Designing a nanobody against an MqsR family toxin

The target is an MqsR family toxin from a type II toxin-antitoxin system of Gammaproteobacteria.

Target sequence: MVNPDSSVEQTRDVPAYALERICELARNGKVIYGGRRVELDIQENFQMSQEEVCQCIASLDPSHFRHSKLYPGRPKWMDVYCRAWAVDGQTHDLYIKLMLGQNVMTVTLCSFHWQR

Starting nanobody: DVQLVESGGGSVQAGGSLRLSCAASGKTSSIYLMGWFRQAPGKEREGVAAGTRSNGRTYYADSVKGRFTVSLDNAENTVYLQMNSLKPEDTALYYCAARLDYDDDDSDNFFDYYWGQGTQVTVSS

Structure prediction before any mutation:
């Protein structure tokens, strides 16, 4: 693990969290939304239930990984995945940013929205 | 700012029950999640249970599921932890924690936990 005491945002090409663990937690419904922004993005753009969001995350594979980010002054890296996703017959790129919570009890879903 | 005050800790024999309470004060309208963490001597702090205010979902560590129940009283800005069937392995300092809602105008603020001072739970065999 890199030192989280950075004054600038860091990016790397190696995931911080084992994808198998993320998928296992998602299969068991252990995905917590990071905040109301994520809830609203899911409701407004996808109209997905939490169960459907969990299924989406549980089906991630390594080809979806893009990079990991460490925000200034924060202790934990966040892994970014992008995948094609279809809603109402149209396919766009879905941006997913997540981390494992303290003690790896849950996946914290930090972003879930269309990629710009 | 948010302040958190825990109560309800103590000593109990294995198989017993305790109920922890945590009252939040200050700018409580921004709280998204309240929950409980614990730290035993020589171990890392671990999440125990949490609840989200907006959708009422609850989450538990595997080691406590079925024995512990977290609940939120949004009107009183209070989170509870009902601990049943206690084991010596549950002995720890229990911390109340609160995380604020995500603010899309700034960097992600869900990393900013507020912590109580902790309440000791000791389970003797």
């Amino acid at each position: 693990m890199v030192n989280p005491d950075s004054s600038v945002e860091q990016t790397r090409d190696v995931p911080a969290y084992a994808l198998e663990r993320i998928c296992e937690l998602a299969r068991n419904g252990k995905v917590i939304y990071g905040g109301r922004r994520v809830e609203l993005d899911i409701q407004e753009n996808f109209q997905m239930s939490q169960e459907e969001v969990c299924q989406c995350i549980a089906s991630l594979d390594p080809s979806h990984f893009r990079h990991s980010k460490l925000y200034p002054g924060r202790p934990k890296w966040m892994d970014v995945y992008c995948r094609a996703w279809a809603v109402d017959g149209q396919t766009h790129d879905l941006y997913i940013k997540l981390m494992l919570g303290q003690n790896v009890m849950t996946v914290t879903l930090c972003s879930f929205h269309w990629q710009r | 700012d948010v302040q958190l005050v825990e109560s309800g800790g103590g000593s109990v024999q294995a198989g017993g029950s305790l109920r922890l309470s945590c009252a939040a004060s200050g700018k409580t309208s921004s709280i998204y999640l309240m929950g409980w963490f614990r730290q035993a001597p020589g171990k890392e702090r671990e999440g125990v249970a949490a609840g989200t205010r907006s959708n009422g979902r609850t989450y538990y560590a595997d080691s406590v599921k079925g024995r512990f129940t977290v609940s939120l009283d949004n009107a009183e800005n209070t989170v509870y932890l009902q601990m049943n069937s206690l084991k010596p392995e549950d002995t720890a300092l229990y911390y109340c924690a609160a995380r604020l809602d995500y603010d899309d105008d700034d960097s992600d603020n869900f990393f900013d936990y507020y912590w109580g001072q902790g309440t000791q739970v000791t389970v003797s065999s």

Numbering runs sequentially along each chain, without an antibody scheme. The target's site includes a strand (Val31 to Tyr33), a loop (Gly34, Gly35), a helix bearing Arg36 and Glu39, and a neighbouring surface around Arg74, Met78 and Met99. All structures and effects on binding here are computed, not measured. Each mutant is made from the running best and compared with it, beginning with the starting nanobody.

1. Problem: What does changing CDR1 tyrosine 32 to lysine do? Solution: Predicted affinity decreases sharply. The tyrosine lies against the target's Gly34, Gly35 and Arg36 and hydrogen-bonds to its Glu39, whereas the mutant has no reliable pose. Lysine could pair with glutamate, but probably cannot replace the ring's broad surface.

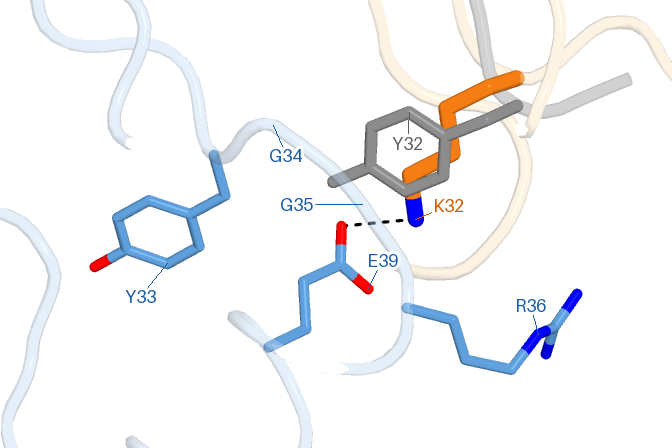
Tyrosine 32 to lysine near the target's Gly34, Arg36 and Glu39, with the old side chain gray, the new one orange and target residues blue. Each close-up shows one of several predicted models, with close polar atoms joined by dashes; some don't hold up in repeat predictions, and the text doesn't count them.

2. Problem: How does CDR3 aspartate 101 to leucine fare? Solution: It is predicted to be strongly deleterious. The aspartate rests on the target's Arg36 and hydrogen-bonds to its backbone. Leucine's side chain cannot form that bond, which may be why the docking becomes uncertain.

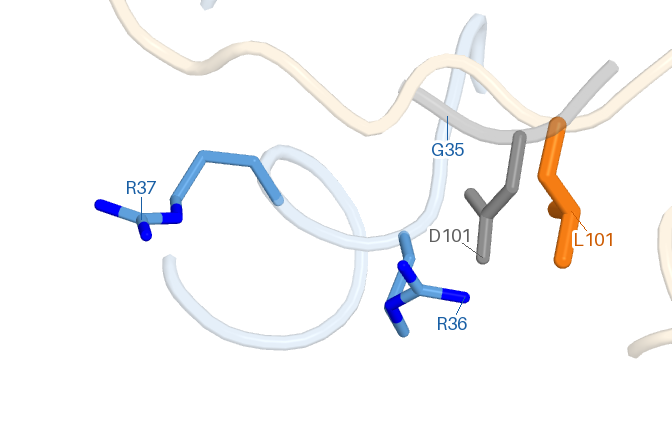
Aspartate 101 to leucine near the target's Gly35, Arg36 and Arg37.

3. Problem: What follows from CDR2 serine 54 to asparagine? Solution: Predicted affinity decreases. Serine hydrogen-bonds to the target's Glu39. Asparagine is also a donor, yet gives no dependable pose, suggesting that the donor's size and position matter.

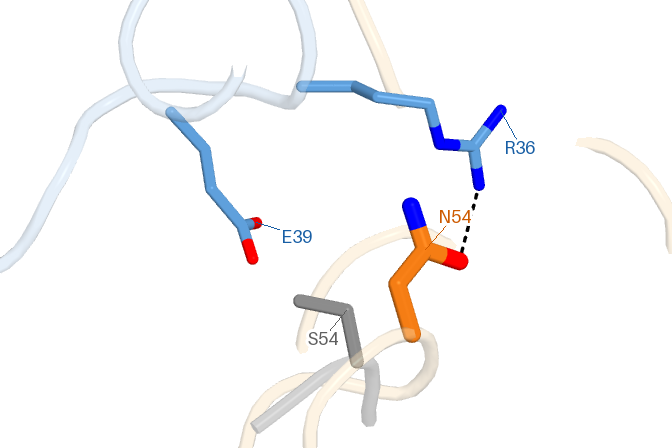
Serine 54 to asparagine near the target's Arg36 and Glu39.

4. Problem: What about CDR3 arginine 99 to phenylalanine? Solution: A large decrease in affinity is predicted. Arginine touches the target's Gly34 and hydrogen-bonds to the backbone there and at Tyr33. A phenyl ring lacks donors, a likely reason the mutant cannot be placed with confidence.

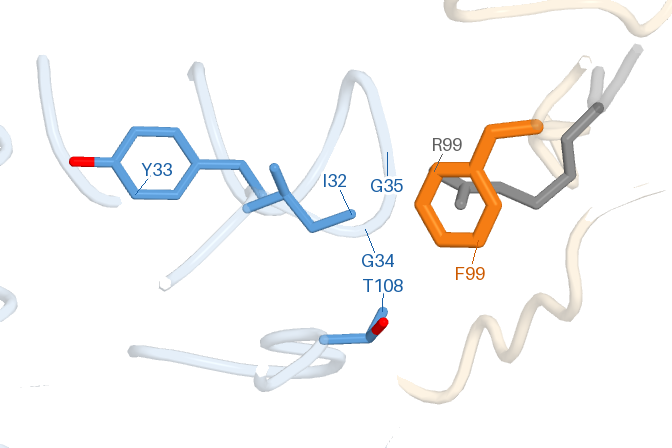
Arginine 99 to phenylalanine near the target's Tyr33, Gly34 and Gly35.

5. Problem: How does aspartate 101 to tyrosine compare? Solution: Predicted affinity decreases steeply. No clear binding mode emerges. Tyrosine can hydrogen-bond, but its hydroxyl probably lies too far out to copy aspartate's bond to the target's Arg36 backbone.

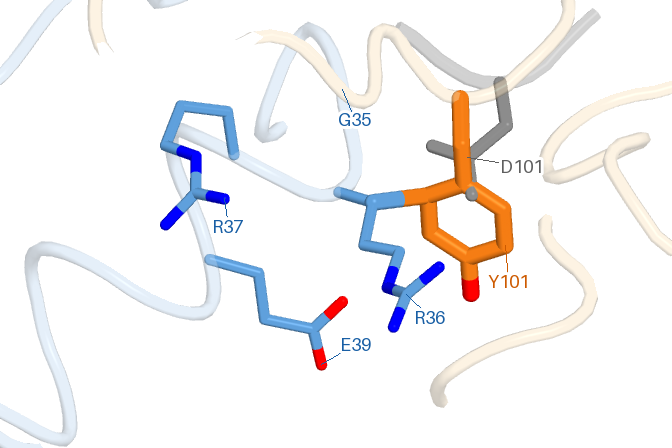
Aspartate 101 to tyrosine near the target's Gly35, Arg36 and Glu39.

6. Problem: What does arginine 99 to threonine do? Solution: This mutation is predicted to be highly deleterious. The pose is unresolved, and threonine, though polar, seems too short to reach the target's backbone at Tyr33 and Gly34 as arginine does.

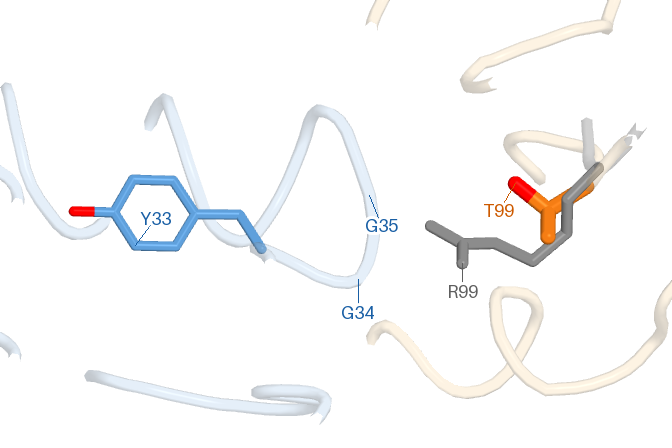
Arginine 99 to threonine near the target's Tyr33, Gly34 and Gly35.

7. Problem: What happens with serine 54 to alanine? Solution: Predicted affinity decreases greatly. Alanine lacks the hydroxyl that bonds to the target's Glu39, and no trustworthy pose remains. Together with asparagine, this suggests that the position needs both small size and a donor.

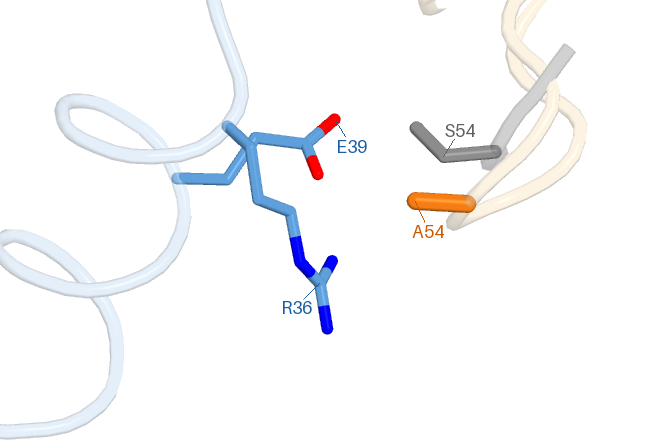
Serine 54 to alanine near the target's Arg36 and Glu39.

8. Problem: How does CDR2 tyrosine 59 to arginine fare? Solution: It is predicted to be severely deleterious. Tyrosine covers the target's Val31 and Ile32 and hydrogen-bonds to the Val31 backbone. The mutant's placement is uncertain, perhaps because a positive charge sits poorly on this hydrophobic patch beside the target's Lys30.

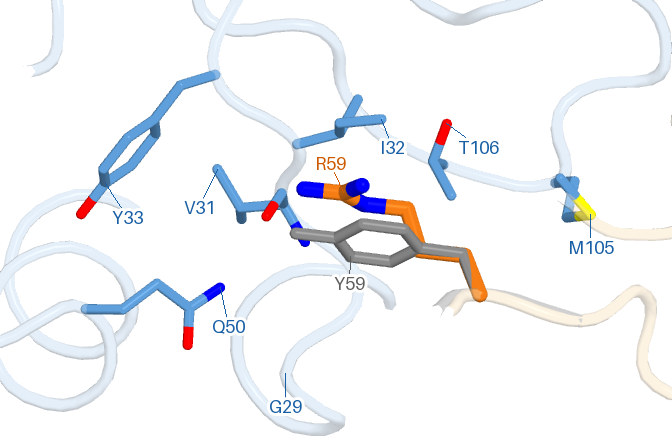
Tyrosine 59 to arginine, with the mutant laid onto the earlier pose, near the target's Val31 and Ile32.

9. Problem: What follows from arginine 99 to aspartate? Solution: Predicted affinity decreases drastically. No convincing complex forms. Short and negative, aspartate cannot donate hydrogen bonds to the target's Tyr33 and Gly34 backbone; all three replacements point to a need for a long donor.

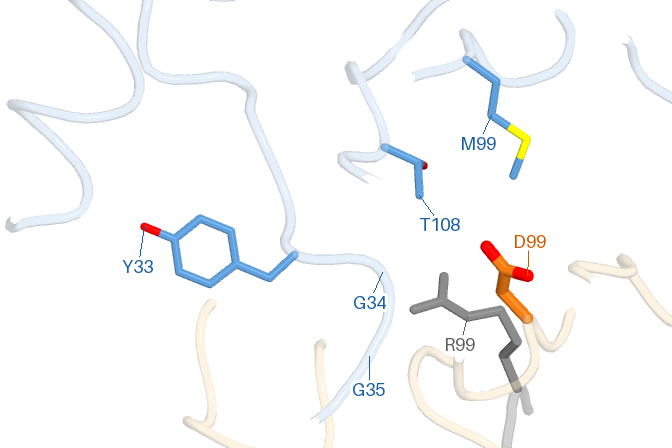
Arginine 99 to aspartate near the target's Tyr33, Gly34 and Gly35.

10. Problem: What about CDR2 asparagine 55 to valine? Solution: The mutation is predicted to be deleterious. Valine touches the target's Glu39 but loses asparagine's hydrogen bond to it. The nanobody shifts: its Arg57 gains a salt bridge to that glutamate, while its Leu33 leaves the target's Ile32. The new contacts apparently do not make up for those lost.

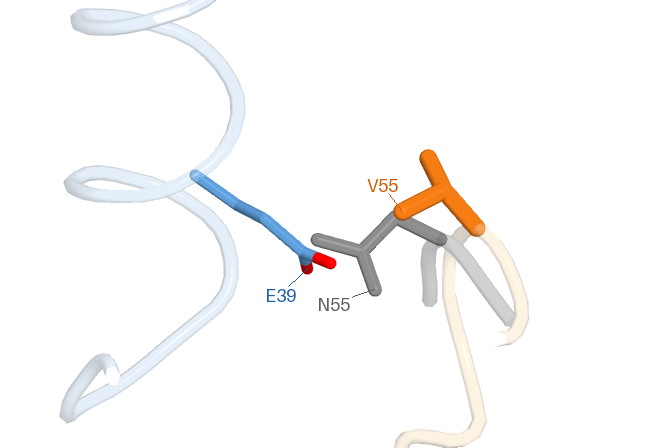
Asparagine 55 to valine at the target's Glu39, with the old binder laid onto the new pose.

11. Problem: How does aspartate 101 to alanine compare? Solution: Predicted affinity decreases by a wide margin. Alanine drops the carboxylate that bonds to the target's Arg36 backbone, and the pose is in doubt. Since a small residue also fails, bulk alone is unlikely to explain the leucine and tyrosine results.

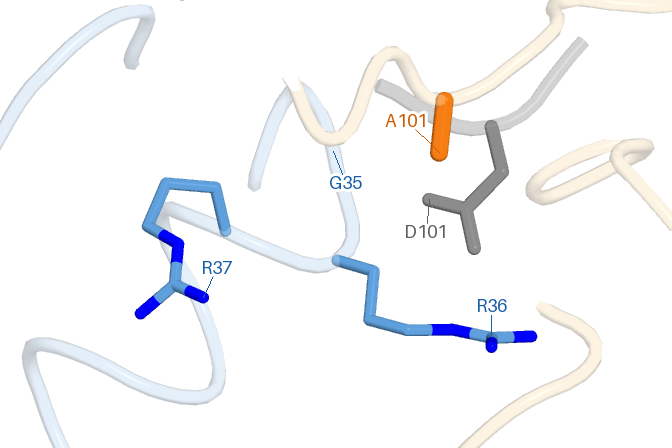
Aspartate 101 to alanine near the target's Gly35, Arg36 and Arg37.

12. Problem: What does CDR3 phenylalanine 111 to valine do? Solution: It is predicted to be very deleterious. The ring nestles against the target's Arg74, Met78 and Met99, while the mutant finds no well-defined pose. Valine is hydrophobic too, but is short and branches next to the backbone, so it may not reach this surface.

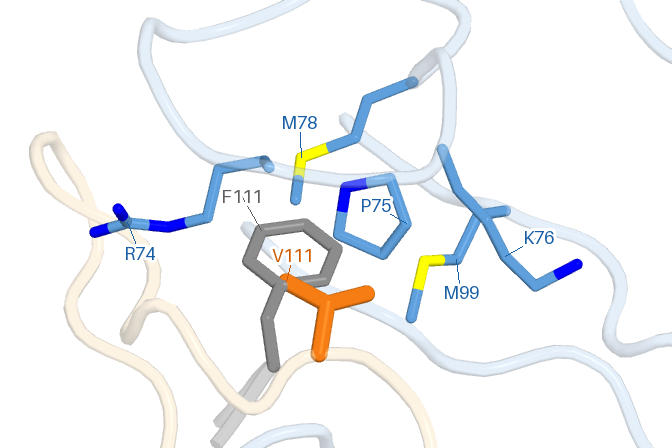
Phenylalanine 111 to valine near the target's Arg74, Met78 and Met99.

13. Problem: What happens with CDR3 aspartate 112 to proline? Solution: The change is predicted to be roughly neutral. Aspartate's salt bridge to the target's Arg74 disappears, and proline makes no lasting contact. The nanobody's Phe110 moves onto Arg74 and its Tyr102 and Phe111 meet the target's Gly34, which may compensate. The starting design remains the running best.

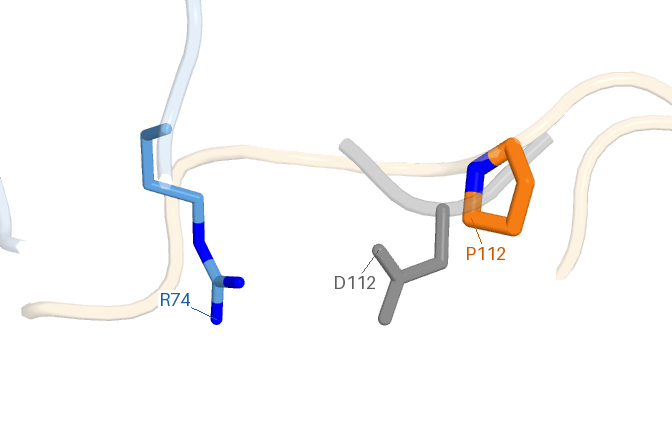
Aspartate 112 to proline near the target's Arg74.

14. Problem: How does tyrosine 59 to leucine fare? Solution: Predicted affinity increases. Leucine gives up the hydrogen bond to the target's Val31, keeps contact with its Ile32, and adds its Lys30 and Thr106. The pose shifts, letting the nanobody's Arg57 and Tyr102 hydrogen-bond to the target's backbone at Gly29 and Gly34, respectively, while its Phe110 and Phe111 shed some contacts. A compact, uncharged side chain may let the nanobody settle better. This mutant becomes the running best.

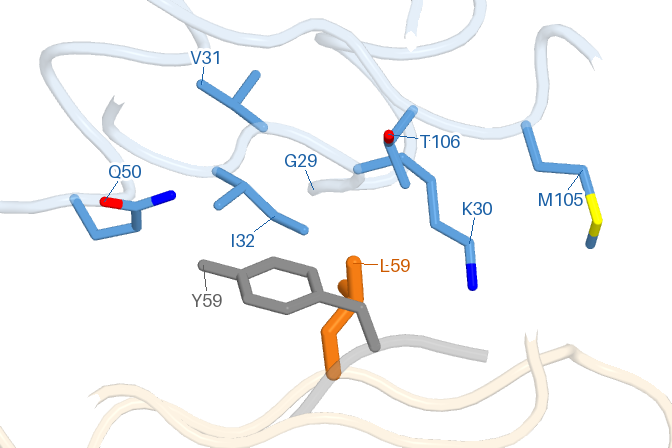
Tyrosine 59 to leucine near the target's Lys30, Val31, Ile32 and Thr106.

15. Problem: With Leu59 in place, what follows from aspartate 101 to glutamate? Solution: Predicted affinity decreases heavily. In the running best, aspartate touches the target's Gly35 and makes both a backbone hydrogen bond and a salt bridge with its Arg36. Glutamate keeps the charge but yields no credible pose, so the carboxylate's exact reach seems to matter.

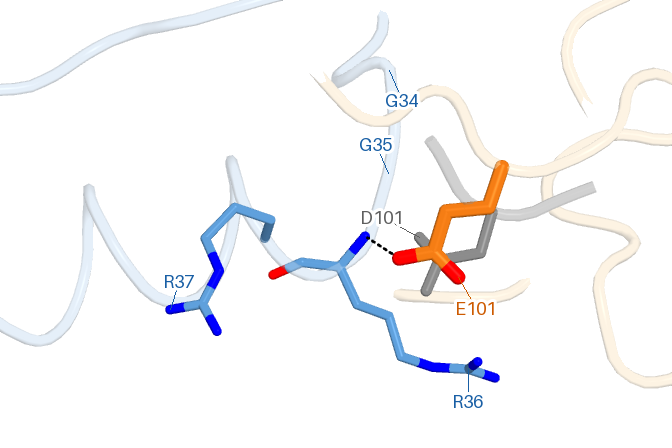
Aspartate 101 to glutamate near the target's Gly35, Arg36 and Arg37.

16. Problem: With Leu59 in place, what follows from phenylalanine 111 to leucine? Solution: It is predicted to be beneficial. Leucine keeps the ring's contacts with the target's Met99 and Thr108 but loses those with its Met78 and Cys110, so the contacts do not explain the gain. Leucine reaches further than valine and may fit better, although valine was tested with Tyr59 present. This mutant becomes the running best.

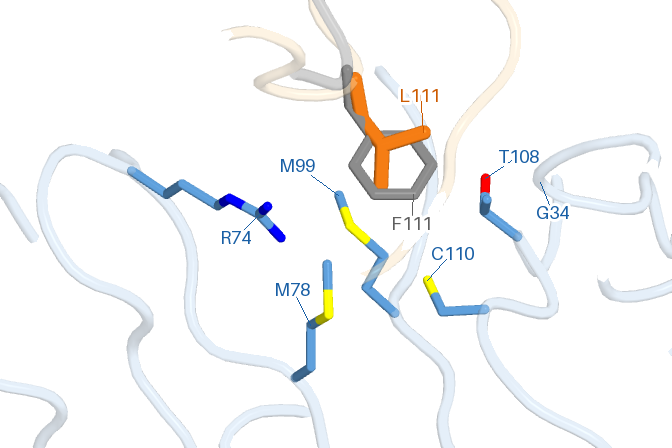
Phenylalanine 111 to leucine near the target's Met78, Met99, Thr108 and Cys110.

The best design overall carries tyrosine 59 to leucine and phenylalanine 111 to leucine. Its predicted binding is far better than the starting nanobody's, and its modelled interface is moderately confident.

Final sequence: DVQLVESGGGSVQAGGSLRLSCAASGKTSSIYLMGWFRQAPGKEREGVAAGTRSNGRTLYADSVKGRFTVSLDNAENTVYLQMNSLKPEDTALYYCAARLDYDDDDSDNFLDYYWGQGTQVTVSS

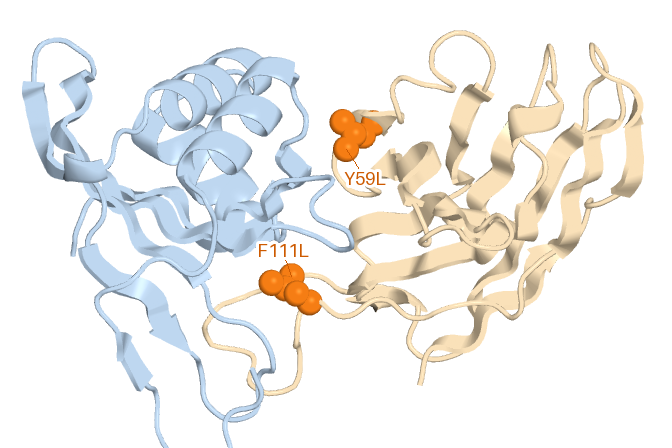
The final complex, with the target pale blue, the nanobody pale orange and the side chains that differ from the start as orange spheres.

The predictions favor a precise polar core. The nanobody's Tyr32, Ser54 and Asn55 donate hydrogen bonds to the target's Glu39, while its long Arg99 and short, acidic Asp101 grip the target's backbone from Tyr33 to Arg36. Every replacement tried at these positions lowers predicted affinity, even conservative ones, so they are best kept. On either side, the predictions favor medium-sized hydrophobic side chains: leucine at 59 against the target's Lys30 and Ile32, and leucine at 111 against its Met99 and Thr108. They argue against arginine at 59 and valine at 111, while the salt bridge from the nanobody's Asp112 appears dispensable.